The target is an Hsp20/alpha crystallin family protein from Actinomycetes.

Target sequence: MPAADVSETDAAYIVEIELPGVHREDVDVELDGNELVVTGEVKEKKREGLLRRRTRRVGNFEYRVTLPGDFRPDDVEASLAHGVLTIQVPKAQTTKHSKIEVSESSSK

Starting binder sequence: SPRPLIYLHNPDLPPADDEALRRLAKKQARGEELSDADWEELFRLLRKHPDDGQAQRLARRLMRDRARRRARAAA

This is the structural model for those sequences.
């Protein structure tokens, strides 16, 4: 699973996902009910020399974040910059105080 | 209901083309049918930017949604 943070303002949920080495054209963001679904691929870098140790994750990924409240799906905005995917999810109604619990999910 | 696709801002596109794709993606997210003018605009953008994977994926999603609507209306 990539490193990710979920934070909350009165008006929005902010999701930040580290995707080092992932190009914008290789990422999809979708909504599946109350889940934010981020899929994509980390493409293997072409290397000169002998590979002595492989520990970096490459290949396809899927990340799911369950959001705790209602939101406005048509106003969700996303951008990828400096290896971080930022997704702003406007709430359906402004809240004064909220907690967001981020659940770890198993790979499918 | 189809899963909405969230448009990722693309700074490599002309700003007008990026905004047009974002607008079409919002229609997909709202479940709105595209007008004939919207379809013409989408296909123009695909021809102008043949390597834009996000635009291709948006188009495939919109075509699938239209086909499903047509099948339901015919039943």
């Amino acid at each position: 699973m990539p490193a990710a943070d979920v934070s909350e303002t009165d008006a929005a949920y902010i999701v930040e996902i580290e995707l080092p080495g992932v190009h914008r054209e290789d990422v999809d963001v979708e909504l599946d009910g109350n889940e934010l679904v981020v899929t994509g691929e980390v493409k293997e870098k072409k290397r000169e020399g002998l590979l002595r140790r492989r520990t970096r994750r490459v290949g396809n990924f899927e990340y799911r974040v369950t959001l705790p409240g209602d939101f406005r799906p048509d106003d969700v905005e996303a951008s990828l910059a400096h290896g971080v995917l930022t997704i702003q999810v406007p709430k359906a109604q402004t809240t004064k105080h909220s907690k967001i619990e981020v659940s770890e999910s198993s790979s499918k | 209901s189809p899963r909405p696709l969230i448009y990722l801002h693309n700074p490599d596109l002309p700003p007008a083309d990026d905004e047009a794709l974002r607008r079409l993606a919002k229609k997909q997210a709202r479940g709105e049918e595209l007008s004939d003018a919207d379809w013409e605009e989408l296909f123009r953008l695909l021809r102008k930017h043949p390597d834009d994977g996000q635009a291709q994926r948006l188009a495939r999603r919109l075509m699938r949604d239209r086909a499903r609507r047509r099948a339901r209306a015919a039943a």

All structures here were generated by modelling, and the effects on binding were predicted from them rather than measured.

The first design changed binder Arg57 to Val, in helix 3, and was predicted to destabilize the complex. In the starting binder, which served as the reference, this arginine formed a salt bridge with target Asp28 and hydrogen bonds to the backbone of target Glu25 and Val27. The valine variant could not be placed on the target with confidence. A short, nonpolar side chain can make neither kind of bond, which probably explains the loss.

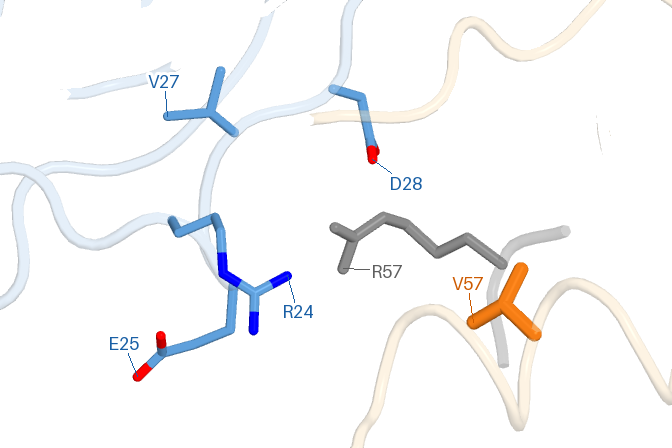
Arg57 to Val beside target Arg24, Glu25, Val27 and Asp28, with the old side chain gray, the new one orange and target residues blue. Throughout, dashed lines are the polar contacts of just the one model drawn; the description keeps to bonds found in a majority of the models.

Changing Arg61 to Glu, one turn along the same binder helix, was also predicted to destabilize the complex. The arginine had paired with target Glu30, whereas the glutamate version had no reliable bound arrangement. The likely cause was the loss of that salt bridge, perhaps compounded by repulsion between the acids.

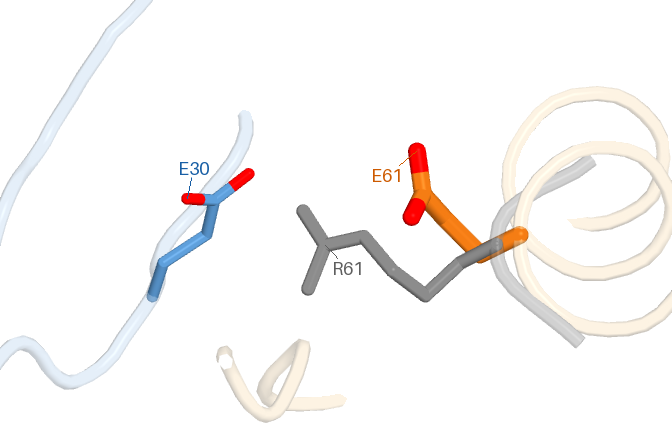
Arg61 to Glu, shown with target Glu30.

With Asp38 to Glu in binder helix 2, predicted stability was essentially unchanged. Neither acid made lasting contact with the target, and the charge was conserved. Binder Leu8 lost its packing against target Val27, at no evident cost.

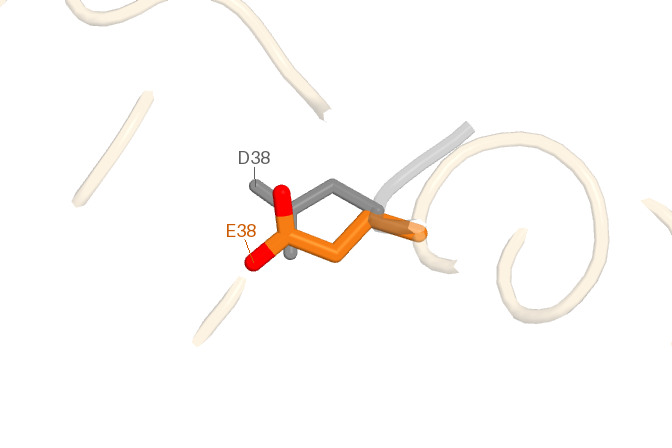
Asp38 to Glu, with no target residue near enough to draw.

Leu5 to Met, in the binder's N-terminal loop, was predicted to stabilize the complex. Leucine only grazed target Asp28, Val29 and Glu30, and methionine likewise just brushed Asp28 and Val29, so local contacts did not explain the gain. Elsewhere, binder Arg61 acquired a salt bridge with target Asp28, which may have contributed. The Met5 design became the reference.

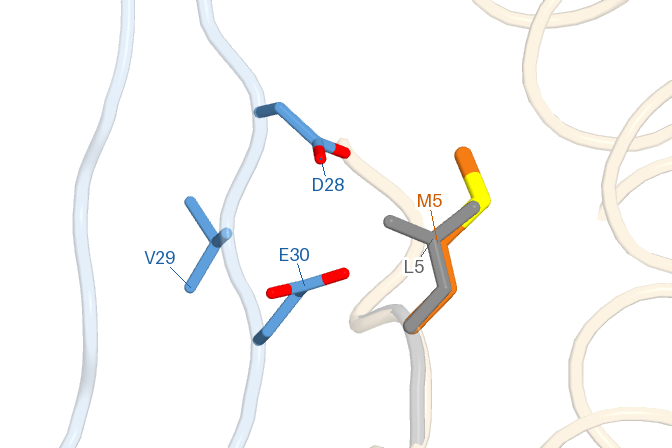
Leu5 to Met alongside target Asp28, Val29 and Glu30.

The next design replaced binder Arg3 with Lys, a substitution predicted to destabilize the complex. Arginine lay against target Glu30, Leu31 and Asp32 and formed salt bridges with both acids, despite the like charge of target Arg64 nearby. Lysine still touched the acids but bridged to neither, and binder Pro11 lost contact with target Arg24. Positive charge alone was apparently insufficient: arginine's broad guanidinium group may span neighbouring carboxylates better than a compact amine.

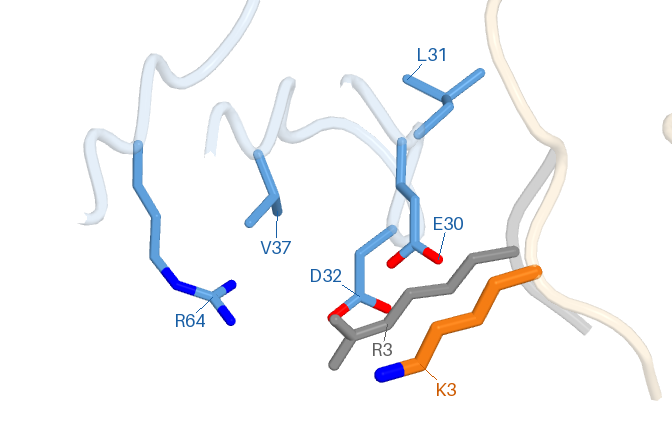
Arg3 to Lys among target Glu30, Leu31, Asp32, Val37 and Arg64.

For Lys26 to Glu, in binder helix 1, the prediction was a less stable complex. The lysine had a salt bridge with target Asp75, while glutamate held no consistent contact. This target loop also carries Asp74, so an added acid was probably a poor match.

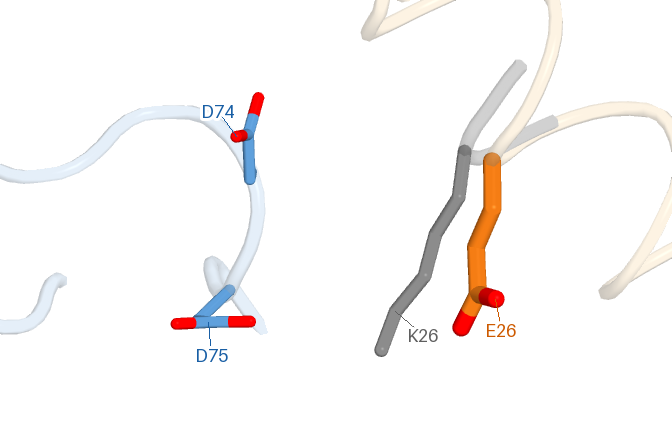
Lys26 to Glu near target Asp74 and Asp75.

Binder Arg57 to Tyr was predicted to destabilize the complex severely. Tyrosine still packed against target Asp28 and made a hydrogen bond to Glu30, but the salt bridge and the bonds to the backbone of Glu25 and Val27 were gone. Binder Arg61 also lost its bridge to target Asp28 and its packing on Glu30. A neutral ring with a hydroxyl seemed a poor replacement for a charged group that donates hydrogen bonds in several directions.

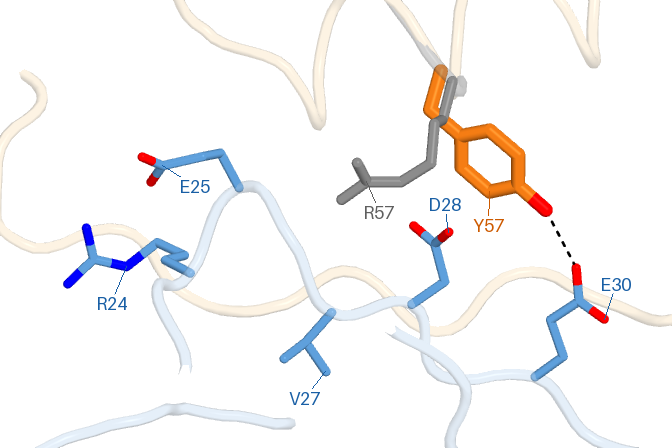
Arg57 to Tyr with target Arg24, Glu25, Val27, Asp28 and Glu30.

Substituting binder His9 to Glu neither stabilized nor destabilized the modelled complex appreciably. Both residues used their backbone to hydrogen-bond with target Arg24 and Ala78, which probably made the side chain's identity less important. Glutamate added packing against target Ser79, while binder Asn10 lost its hydrogen bond to target Arg24 and binder Arg57 its packing on target Asp28. Met5 remained the only substitution carried forward.

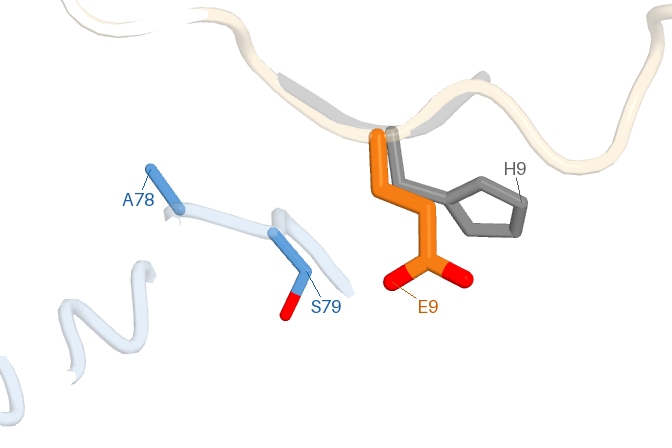
His9 to Glu next to target Ala78 and Ser79.

A design with binder Arg61 to Gln was predicted to destabilize the complex. In the reference, the arginine bridged to target Asp28 and Glu30 and packed on the latter, whereas glutamine kept no persistent contact. Since a neutral residue fared poorly here, as the acidic one had, the missing positive side chain was a likelier common cause than repulsion.

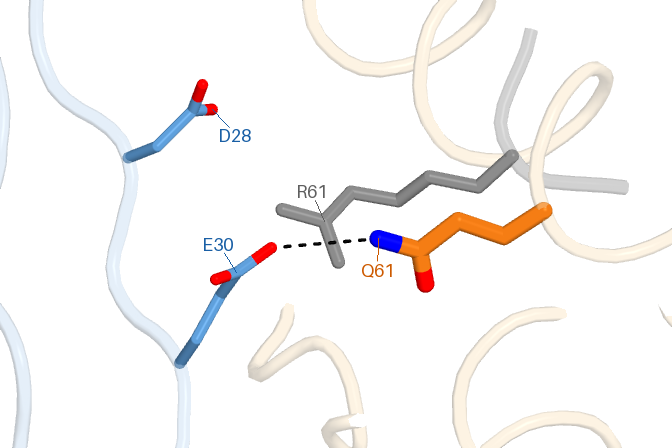
Arg61 to Gln with target Asp28 and Glu30.

Predicted destabilization also followed binder Arg3 to Ser. Serine retained only packing against target Glu30, giving up the salt bridges to Glu30 and Asp32 and the contact with Leu31. Removing a positive charge from beside target Arg64 evidently did not compensate.

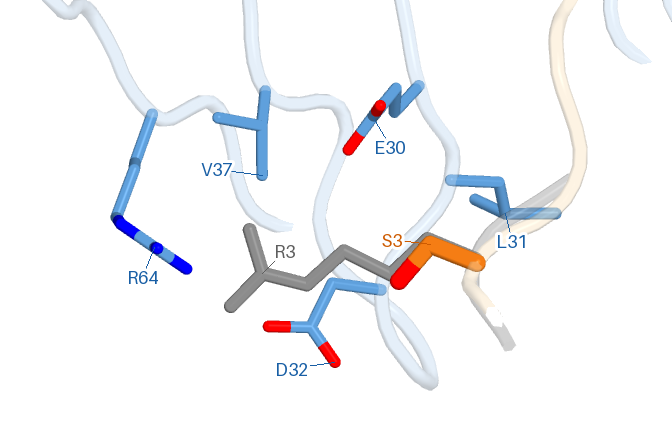
Arg3 to Ser, shown with target Glu30, Leu31, Asp32, Val37 and Arg64.

When binder Arg57 to Met was modelled, it was predicted to destabilize the complex greatly, and no dependable binding pose emerged. Methionine is long and flexible like arginine, but cannot pair with target Asp28 or donate hydrogen bonds to the target backbone. Taken with valine and tyrosine, it suggested that this position depended on the guanidinium group more than on length or bulk.

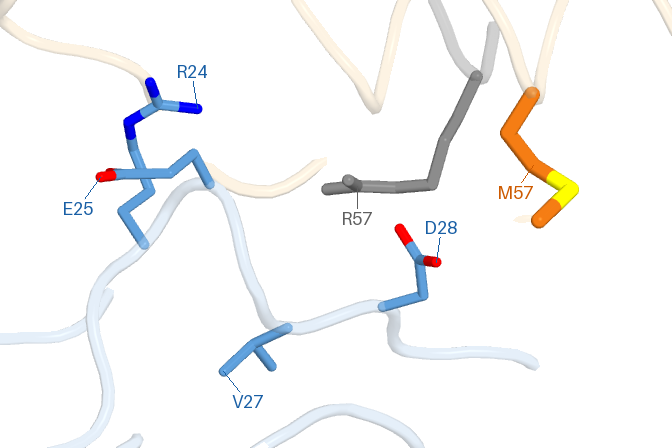
Arg57 to Met beside target Arg24, Glu25, Val27 and Asp28.

Leu8 to Ile, in the binder's N-terminal loop, was predicted to stabilize the complex. In the reference, leucine packed against target Arg24, Ala78 and Leu80. Isoleucine kept Arg24 and Ala78, left Leu80, and engaged Val27, Val29, Ser79 and Leu85. Its branch close to the backbone may have fitted this largely hydrophobic patch between target strands better, although leucine had also reached Val27, Val29 and Leu85 in the starting model. The reference now carried Met5 and Ile8.

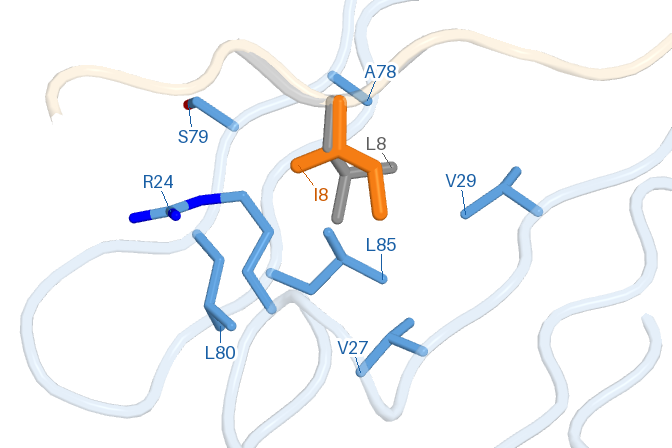
Leu8 to Ile amid target Arg24, Val27, Val29, Ala78, Ser79, Leu80 and Leu85.

Binder Pro11 to Glu made little difference to predicted stability. Proline had rested against target Arg24, and glutamate formed no steady contact, despite the opposite charge nearby. The proline's packing therefore appeared dispensable, and proximity alone did not produce a salt bridge.

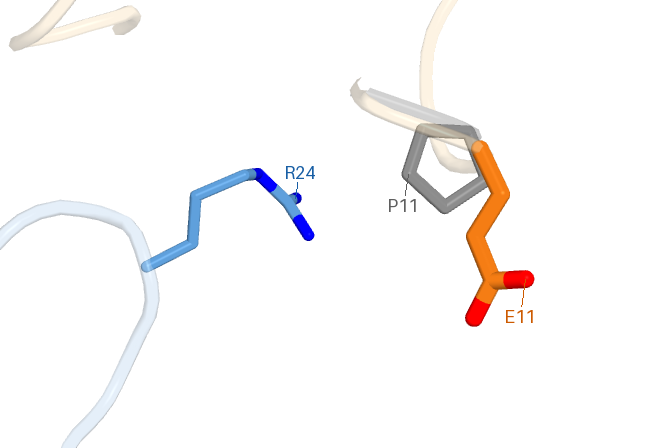
Pro11 to Glu near target Arg24.

The complex was computed to be about equally stable after binder Pro4 to Tyr. The backbone hydrogen bond to target Leu31 survived, although packing on that residue did not, and binder Arg3 stopped packing on target Glu30. Meanwhile binder Ser1 gained a hydrogen bond to target Asp32, binder Lys26 a salt bridge to target Glu77, and binder Ala29 packing on target Asp74. These gains and losses may have cancelled, and Pro4 was kept.

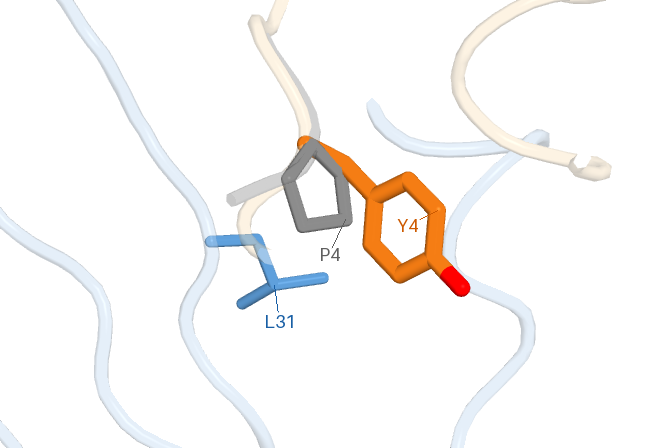
Pro4 to Tyr against target Leu31.

Binder Arg3 to Thr was predicted to destabilize the complex. Like serine, threonine touched only target Glu30 and lost the salt bridges to Glu30 and Asp32. Lysine, serine and threonine had all lacked those bridges, supporting the inference that they were arginine's main contribution.

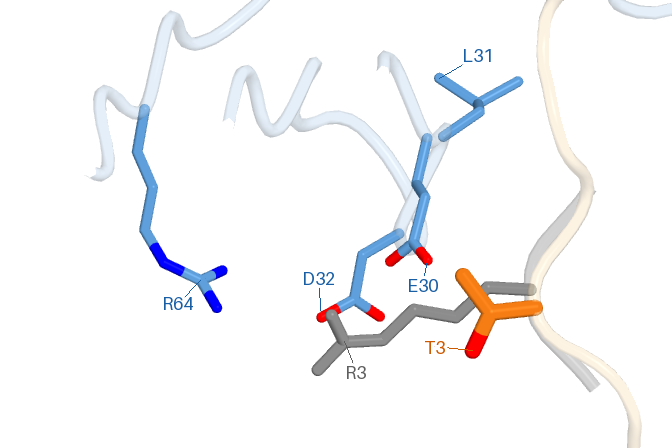
Arg3 to Thr with target Glu30, Leu31, Asp32 and Arg64.

Changing binder Ile6 to Arg produced a large predicted destabilization. Isoleucine made a backbone hydrogen bond with target Val29 and packed against Val29, Leu31 and Val76. With arginine, the binder's position on the target became uncertain. Burying a charge among these nonpolar residues would be costly, which probably explains why a side chain so useful near the target's acids was unsuitable here.

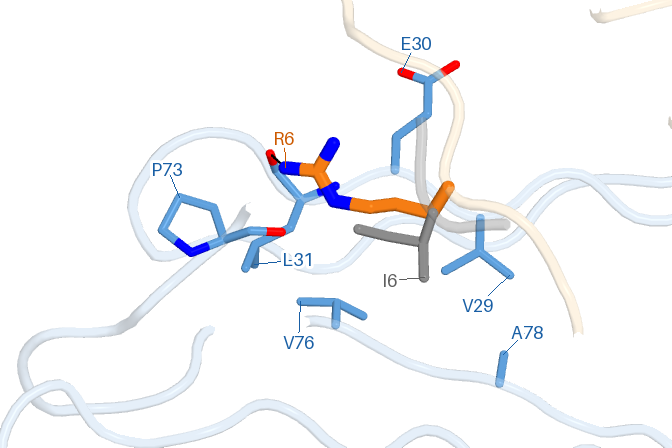
Ile6 to Arg among target Val29, Glu30, Leu31, Pro73, Val76 and Ala78.

The design carrying binder Tyr7 to Phe was predicted to destabilize the complex. Both rings made only glancing contact with target Ala78, so the interface offered no explanation. The missing hydroxyl may have mattered within the binder or in its exposure to water.

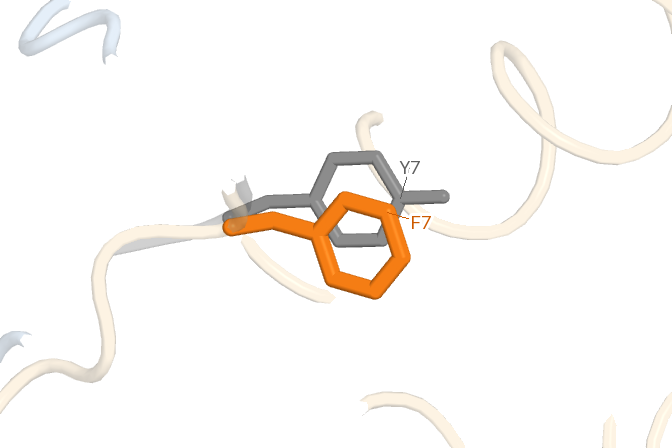
Tyr7 to Phe, with no target residue close enough to show.

Asp52 to Asn, in a binder loop, was predicted to stabilize the complex. Neither residue contacted the target consistently, and the only contact change, loss of the hydrogen bond from binder Asn10 to target Arg24, did not account for the gain. Removing a negative charge might help against an acidic surface, but that remained conjecture. This design became the reference.

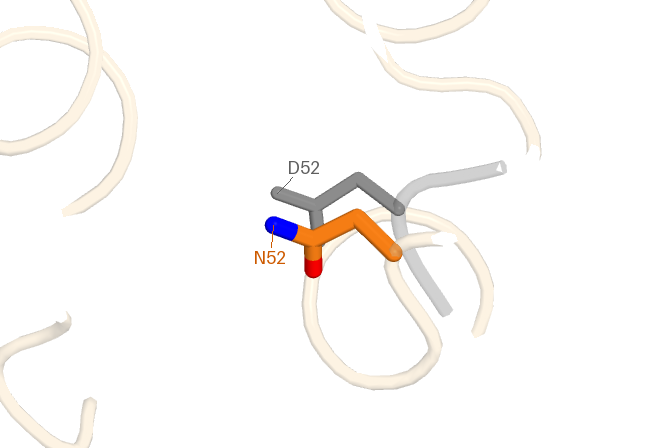
Asp52 to Asn, with no target residue within drawing range.

The best design overall combined Leu5 to Met, Leu8 to Ile and Asp52 to Asn. It was predicted to form a much more stable complex than the starting binder, with a confidently modelled interface.

Final binder sequence: SPRPMIYIHNPDLPPADDEALRRLAKKQARGEELSDADWEELFRLLRKHPDNGQAQRLARRLMRDRARRRARAAA

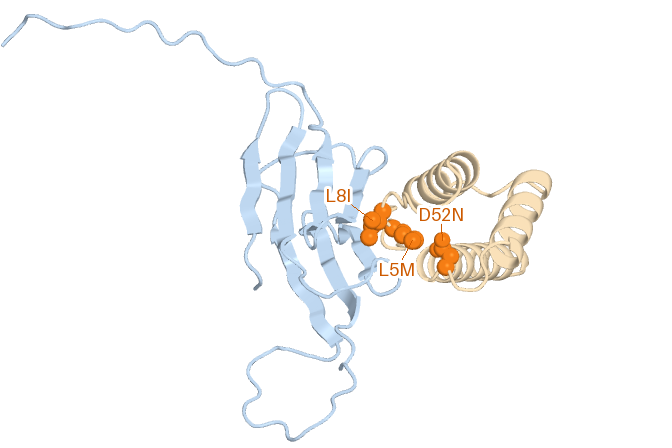
The final complex, with the target pale blue, the binder pale orange and the side chains that differ from the start as orange spheres.

For this target, the predictions favored an extended binder loop held by backbone hydrogen bonds from position 4 to target Leu31, position 6 to target Val29, and position 9 to target Ala78 and Arg24. They favored hydrophobic side chains at binder positions 6 and 8: isoleucine against target Val29, Leu31 and Val76, and isoleucine again in the patch around target Val27, Val29, Ala78 and Leu85.

Along the target's acidic strand, they favored arginine at binder position 3 for Glu30 and Asp32, at 57 for Asp28 and the neighbouring backbone, and at 61 for Asp28 and Glu30. Binder Lys26 was preferred to an acid near target Asp75. Binder Arg30 and Arg22 paired with target Asp74 and Glu77, though neither was varied. Met5, Tyr7 and Asn52 were favored in the binder for less clear reasons, while positions 4, 9, 11 and 38 tolerated the substitutions tried. The predictions argued against putting a charge at position 6, facing the target's acids with more acids, and replacing the arginines at 3, 57 or 61, even with lysine in the case of position 3.